Student: The target is an addiction module toxin of the RelE/StbE family from Streptococcus: MDYKIIYYTGALETLVEIKECIINNFKSETSAKKVVDNIMQKISALEIFPEVGFDADERFGKTLDKRHKTRGLTIEKDYIALYFVNDEKKEVIITHIVSTRSDYVKLFK

The starting binder is a nanobody, numbered sequentially along its chain: EVQLLESGGGEVQPGGSLRLSCAASGFTFRLSVLSWYRQAPGKQREWVSVINVFDITKYAESVKGRFTISRDNAKNTLYLQMSSLRAEDTAVYYCAKPEGYTSGVGVEDYDYWGQGTLVTVKP

Backbone model:
Amino acid sequence: MDYKIIYYTGALETLVEIKECIINNFKSETSAKKVVDNIMQKISALEIFPEVGFDADERFGKTLDKRHKTRGLTIEKDYIALYFVNDEKKEVIITHIVSTRSDYVKLFK
Amino acid sequence: EVQLLESGGGEVQPGGSLRLSCAASGFTFRLSVLSWYRQAPGKQREWVSVINVFDITKYAESVKGRFTISRDNAKNTLYLQMSSLRAEDTAVYYCAKPEGYTSGVGVEDYDYWGQGTLVTVKP
Repeated sequence: MDYKIIYYTGALETLVEIKECIINNFKSETSAKKVVDNIMQKISALEIFPEVGFDADERFGKTLDKRHKTRGLTIEKDYIALYFVNDEKKEVIITHIVSTRSDYVKLFK
Repeated sequence: EVQLLESGGGEVQPGGSLRLSCAASGFTFRLSVLSWYRQAPGKQREWVSVINVFDITKYAESVKGRFTISRDNAKNTLYLQMSSLRAEDTAVYYCAKPEGYTSGVGVEDYDYWGQGTLVTVKP
């Protein structure tokens, strides 16, 4: 049975902001839709392979959230989806979408 | 609390058109995946169409080209524009929302349902 993907509201807002940013910069709704659709398609692989993402605490050298094991899925070299897995409920919870070029570790302190 | 309320159903001649509405409240409408389903008498509920948070849409093959899903985020309202209606489109139509995001179109992937609105296409 596949896992269910659940997005935190903030993660969904970030995806909408990415779409809007692309529209503003390139004046192309088609290109913006392709980018965000690709992000969602890559995240959807977690429905079948929920533990494929890297160990985010290990990569960044600190505990990002004490309540769960944070994993990361790198998307097209540009973004990371940070998430955790609830095996009991068969859920993958997407907590953040962050740029690989940002100092996003500061969001957790 | 999540509330979904369909309206706009009625009787129509074959080849006619109807527009269904689903008034929504109790959640952040613009950030939601929303679907239309239908259930004909004696049949299982079947998926009709979905619109995601980016306004990317998909349709069941049986309605593609005849039905158009859309939404108005300012009015918190989901729409289904139906045209070229056929007798086999006679059903109760439901709008539905998952608790989170879903890539599936099965009934079990959706958690909140409206009461439905009846569409009857006369023989």

Where do they meet?

Tutor: The site spans helices and strands. On the helices, CDR1 sets L31 against target L12 and E13, while R30 forms a salt bridge with E13. In CDR2, F54 covers target L15, V16, K19, V36 and M40, and I56 rests on target K33 and D37. On the strand side, Y101 of CDR3 pairs backbones with target I5, and binder D111 forms a salt bridge with target K4. All these structures and outcomes are predicted, not measured.

Student: What does F54I do in the first round?

Tutor: It ranks higher and becomes the baseline. Isoleucine gives up target L15, V16 and M40, keeps K19 and V36, and adds K33. Binder V53 now covers target M40, and binder D55 forms a salt bridge with target K19, so these neighbours may more than compensate.

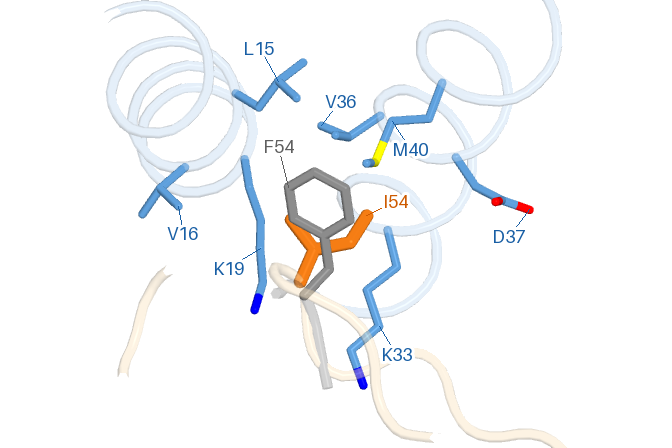
F54I among target K19, V36 and M40, with the old side chain gray, the new one orange and target residues blue. Dashes in these pictures mark polar contacts in a single prediction; the description keeps to bonds found in a majority of the models.

Student: And R30H+I54Y+D55Q+G100F?

Tutor: That ranks far lower. No reliable complex emerges to inspect, but removing the charges that pair with target E13 and K19 is a plausible cost.

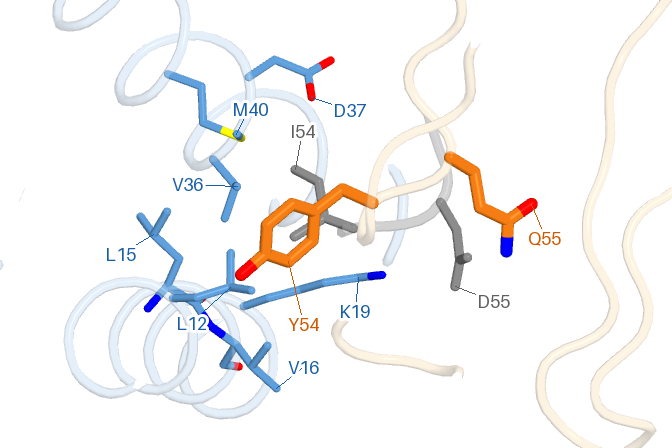
I54Y and D55Q near target V16, K19 and V36.

Student: How about L31Y+I54W+I56H+S103Y?

Tutor: It is predicted to be strongly deleterious, and the binder's placement becomes uncertain. Three aliphatic side chains facing the helices turn into rings, which may crowd that surface.

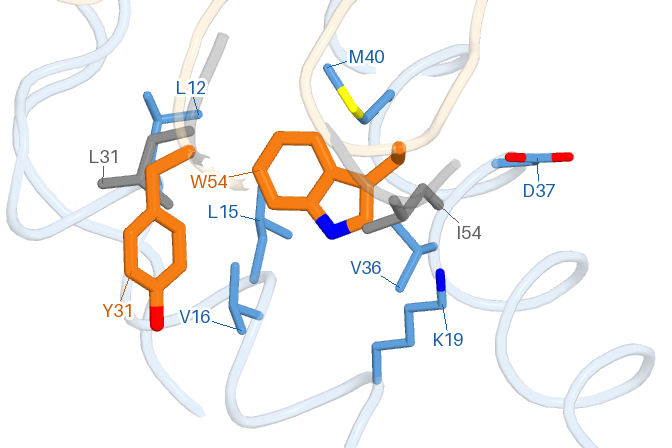
I54W and L31Y near target L12, V16 and M40.

Student: What comes of T28D+I54V+E99P+G100P?

Tutor: It ranks lower. V54 still reaches the helices, but the binder shifts. Y101 loses its backbone bond to target I5, and both Y101 and V53 leave target M40. The two prolines may bend CDR3 away from its strand pairing.

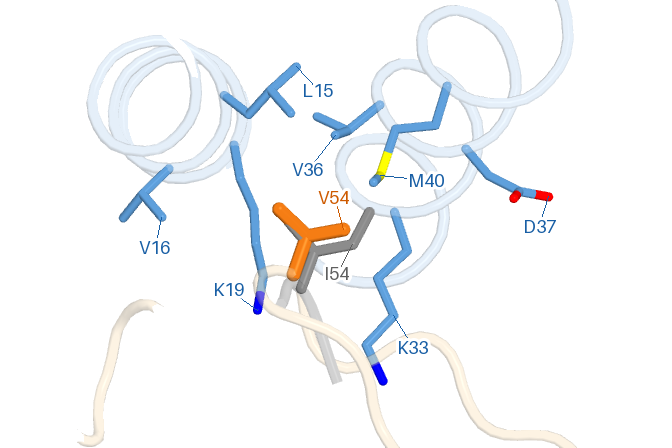
I54V beside target L15, V16, K19 and V36.

Student: And L31F+I54F+I56V+D111S?

Tutor: Predicted binding diminishes sharply, with no dependable arrangement of the chains. The set alters three helix contacts and removes the charge paired with target K4, so no single change can be blamed.

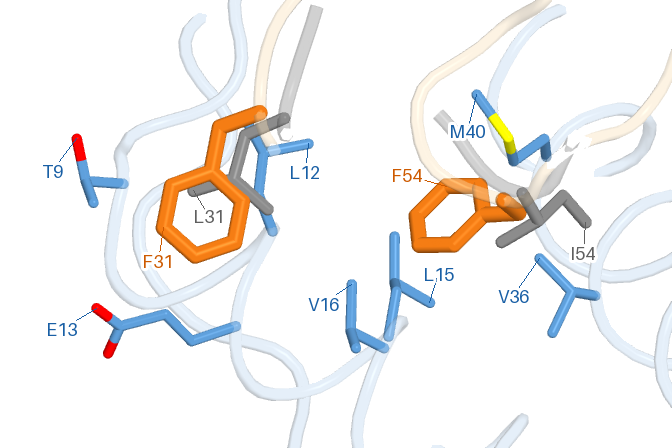
I54F and L31F near target L12, E13 and V16.

Student: What about I56P alone?

Tutor: It ranks far lower. Isoleucine lies against target K33 and D37, whereas the proline variant cannot be placed reliably. Proline restricts the backbone and lacks an amide hydrogen, so it may distort CDR2.

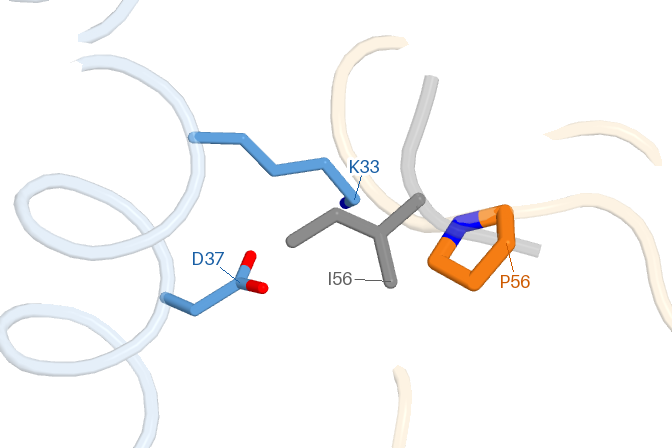
I56P beside target K33 and D37.

Student: And L31W?

Tutor: It is predicted to be deleterious. Tryptophan adds target T9 and V16 to leucine's contacts, but the salt bridges from R30 to target E13 and from D55 to target K19 disappear. The extra bulk seems to unsettle useful neighbours.

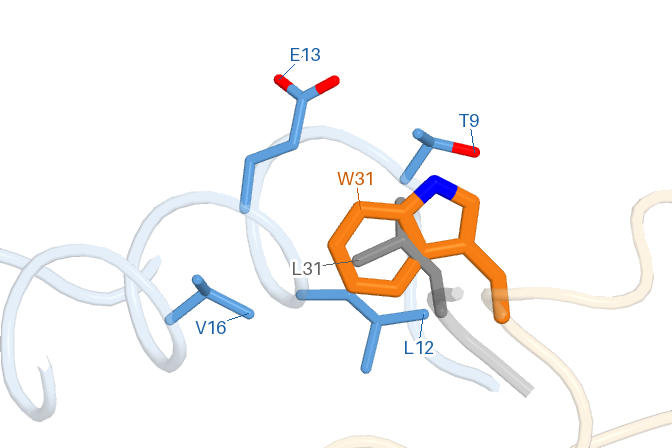
L31W against target T9, L12, E13 and V16.

Student: How does L31H+I54E+I56W+S103H fare?

Tutor: It ranks far below the baseline and yields no trustworthy complex. Placing glutamate's charge near hydrophobic target V36 could be costly, though that is not isolated here.

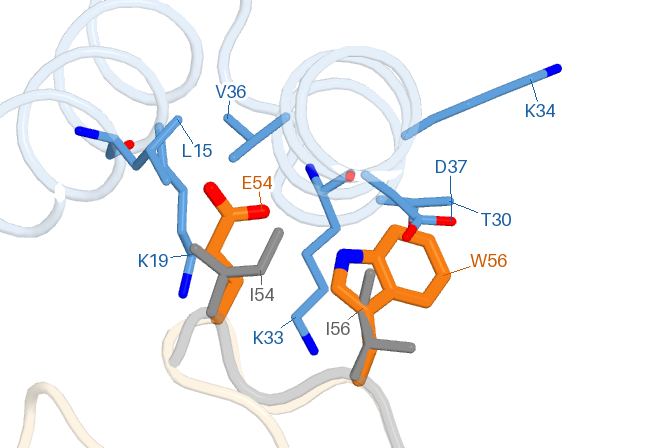
I54E and I56W near target K19, K33 and V36, with the variant laid onto the earlier design's pose.

Student: What about V53A+I54F+G100R+S103T?

Tutor: It is predicted to boost binding greatly and becomes the baseline. The binder shifts, and F54 covers target L15, V16, V36 and M40, while A53 lets go of M40. Where glycine only grazed the strand, R100 lies on target I6 and forms a salt bridge with target E91. T103 takes over backbone pairing with target I5, and Y101 pairs with target Y7 instead. Binder E108 gains a salt bridge to target K4, though D55 loses its own to target K19.

Student: So is phenylalanine preferable at 54 after all?

Tutor: That may depend on its surroundings. Alanine could make room for the ring, or the extended strand pairing could supply the gain. The four changes share the credit.

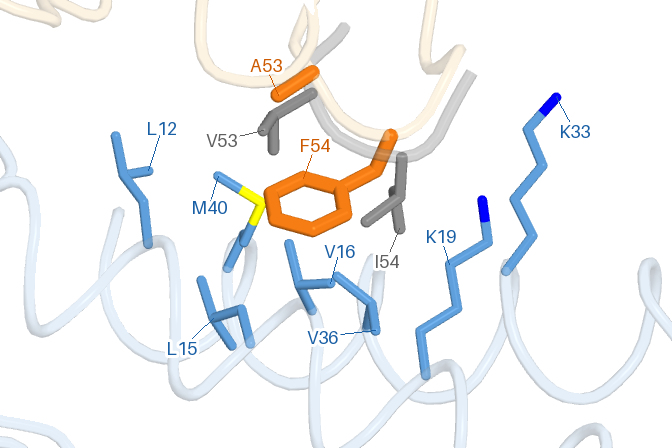
I54F and V53A by target L15, V16, V36 and M40.

Student: What does N52H+T102F do from there?

Tutor: It ranks far lower. H52 loses asparagine's faint contact with target M40. F102 presses more closely on target K4 and I6 than threonine does, but T103 loses packing and a hydrogen bond with target I5, and D55 loses its backbone bond to target K33. Those losses may outweigh the ring's contacts.

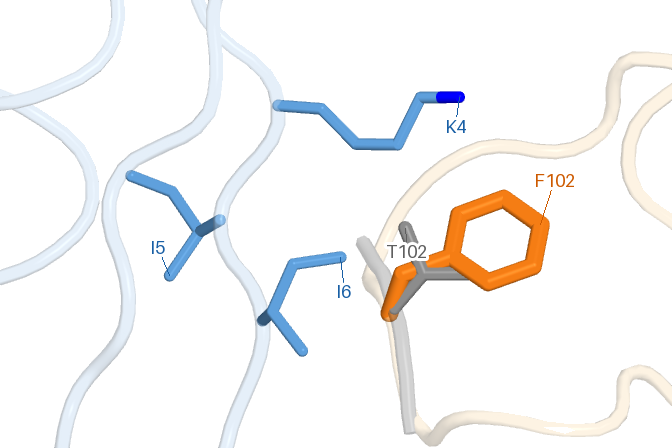
T102F beside target K4, I5 and I6.

Student: And I56E+R100N?

Tutor: The pair is predicted to diminish binding greatly. E56 gains a salt bridge with target K33 but sits near the negative D37. N100 keeps target I6 while losing the bridge to E91, and binder T103 loses its hydrogen bonds to target I5. Either change could be responsible.

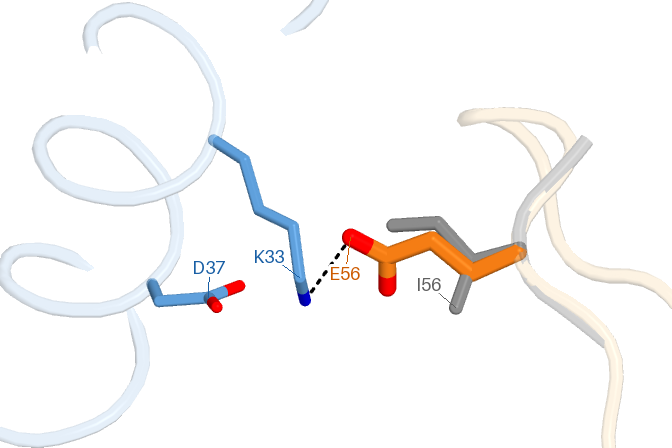
I56E beside target K33 and D37, with the old binder laid onto the new pose.

Student: How about T102I+G106R?

Tutor: It is predicted to be beneficial, and both changes join the baseline. I102 turns a glancing contact with target K4 into packing. F54 gains target L12 and a backbone bond to K19, and binder D55 regains its bridge to that lysine. However, R106 brings positive charge near target K4, and T103 leaves target I5, so the contacts only partly explain the gain.

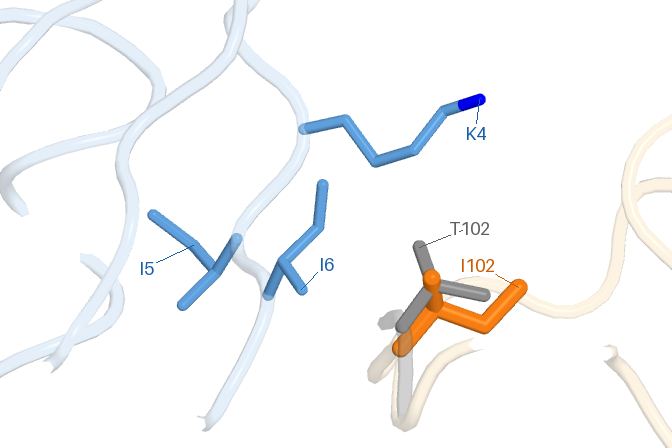
T102I beside target K4, I5 and I6.

Student: What comes of N52Y+D55E?

Tutor: It ranks far lower. Neither new residue holds a stable contact, so D55's links to target K19 and K33 are gone. R30 also loses its bridge to target E13. Glutamate keeps aspartate's charge, which suggests that length matters, although the tyrosine may instead disturb the loop.

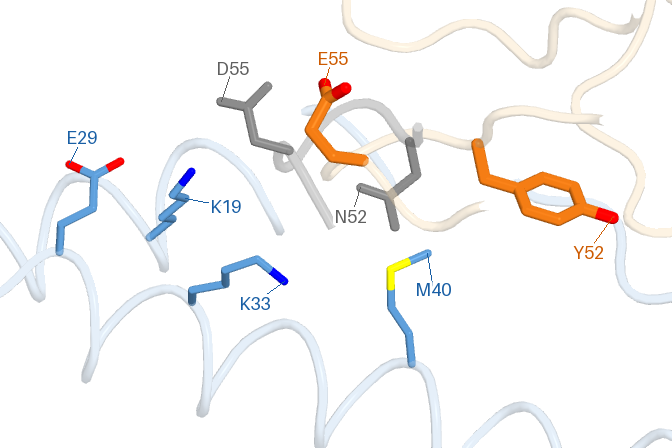
D55E and N52Y near target K19, K33 and M40.

Student: And R30Y+F54V+I56L+Y101N?

Tutor: This round is predicted to be deleterious. Y30 forfeits the bridge to target E13, V54 misses target L12 and M40, and L56 keeps target D37 but not K33. N101 preserves backbone pairing with target Y7, so the thinner contact with the helices is the likelier cause.

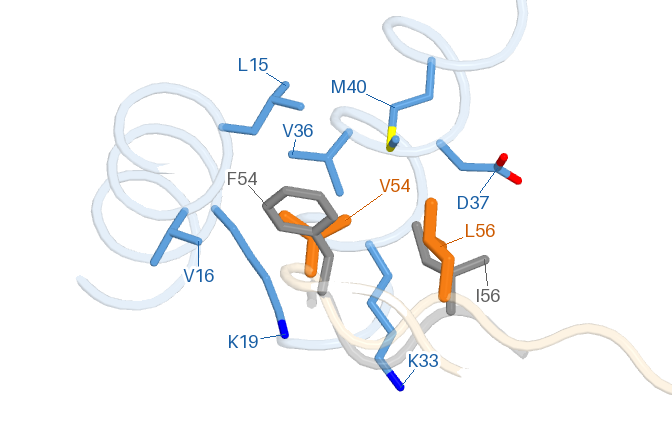
F54V and I56L near target V16, V36, D37 and M40.

Student: What does L31F do alone?

Tutor: It ranks lower. The ring trades target L12 for T9 and V16, and R30's bridge to target E13 breaks, as it does with tryptophan. Leucine seems to fit better beside that charge pair.

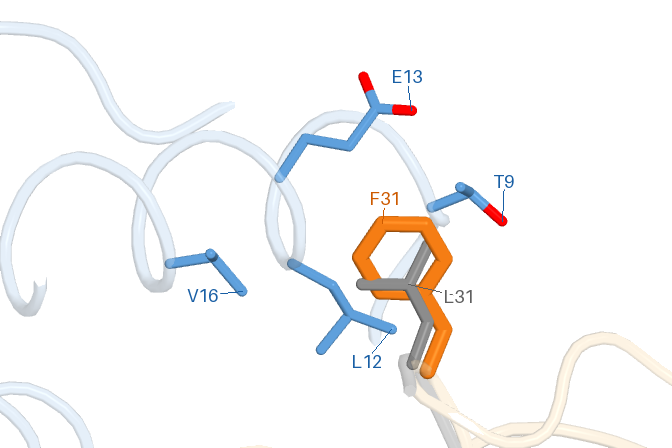
L31F among target T9, L12, E13 and V16.

Student: And I56Y+D109Q?

Tutor: Binding is predicted to diminish severely, and no convincing complex forms. In the baseline, D109 has a salt bridge with target K4, which glutamine cannot supply. Tyrosine may also fit poorly against target K33 and D37.

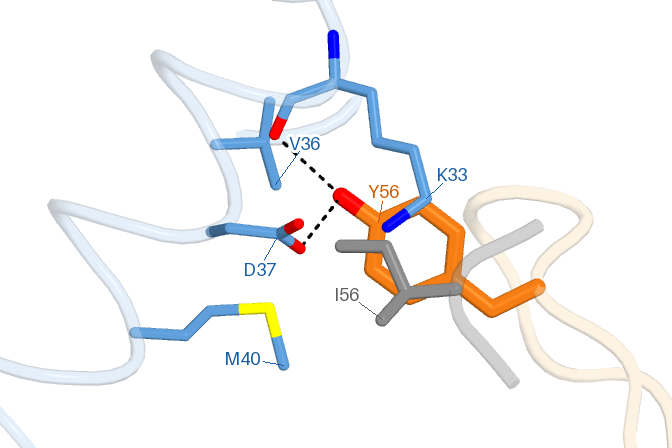
I56Y near target K33, V36, D37 and M40.

Student: Which design ranks highest overall?

Tutor: The baseline from the T102I+G106R round, which ranks far above the start. It carries V53A+G100R+T102I+S103T+G106R, with phenylalanine back at 54: EVQLLESGGGEVQPGGSLRLSCAASGFTFRLSVLSWYRQAPGKQREWVSVINAFDITKYAESVKGRFTISRDNAKNTLYLQMSSLRAEDTAVYYCAKPERYITGVRVEDYDYWGQGTLVTVKP

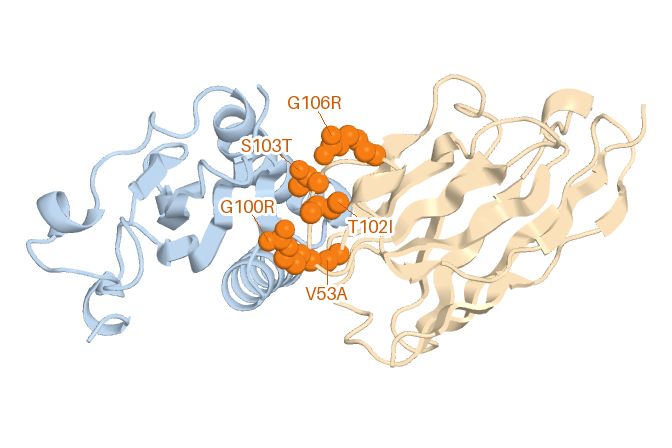
The final complex, with the target pale blue, the binder pale orange and side chains that differ from the start as orange spheres.

Student: What does this target want from a binder?

Tutor: On the helices, the predictions favor hydrophobic packing flanked by salt bridges. Binder F54 covers the patch around target V16, V36 and M40, although isoleucine ranks higher in the starting context. Aliphatic L31 and I56 pack alongside it, while positive R30 meets target E13 and the short, negative D55 meets target K19.

On the strands, they favor backbone pairing from binder 101 to target Y7, arginine at 100 reaching target E91, and an acidic CDR3 residue, here D109, near target K4. Binder I102 and T103 add packing, though each arrives with other changes.

They disfavor large rings at binder 31 and proline at 56. Every set that replaces I56 also ranks lower, as does every set that replaces R30, D55, R100 or D109, though these effects are not isolated. Added bulk tends to rank lower when it costs neighbouring salt bridges or hydrogen bonds.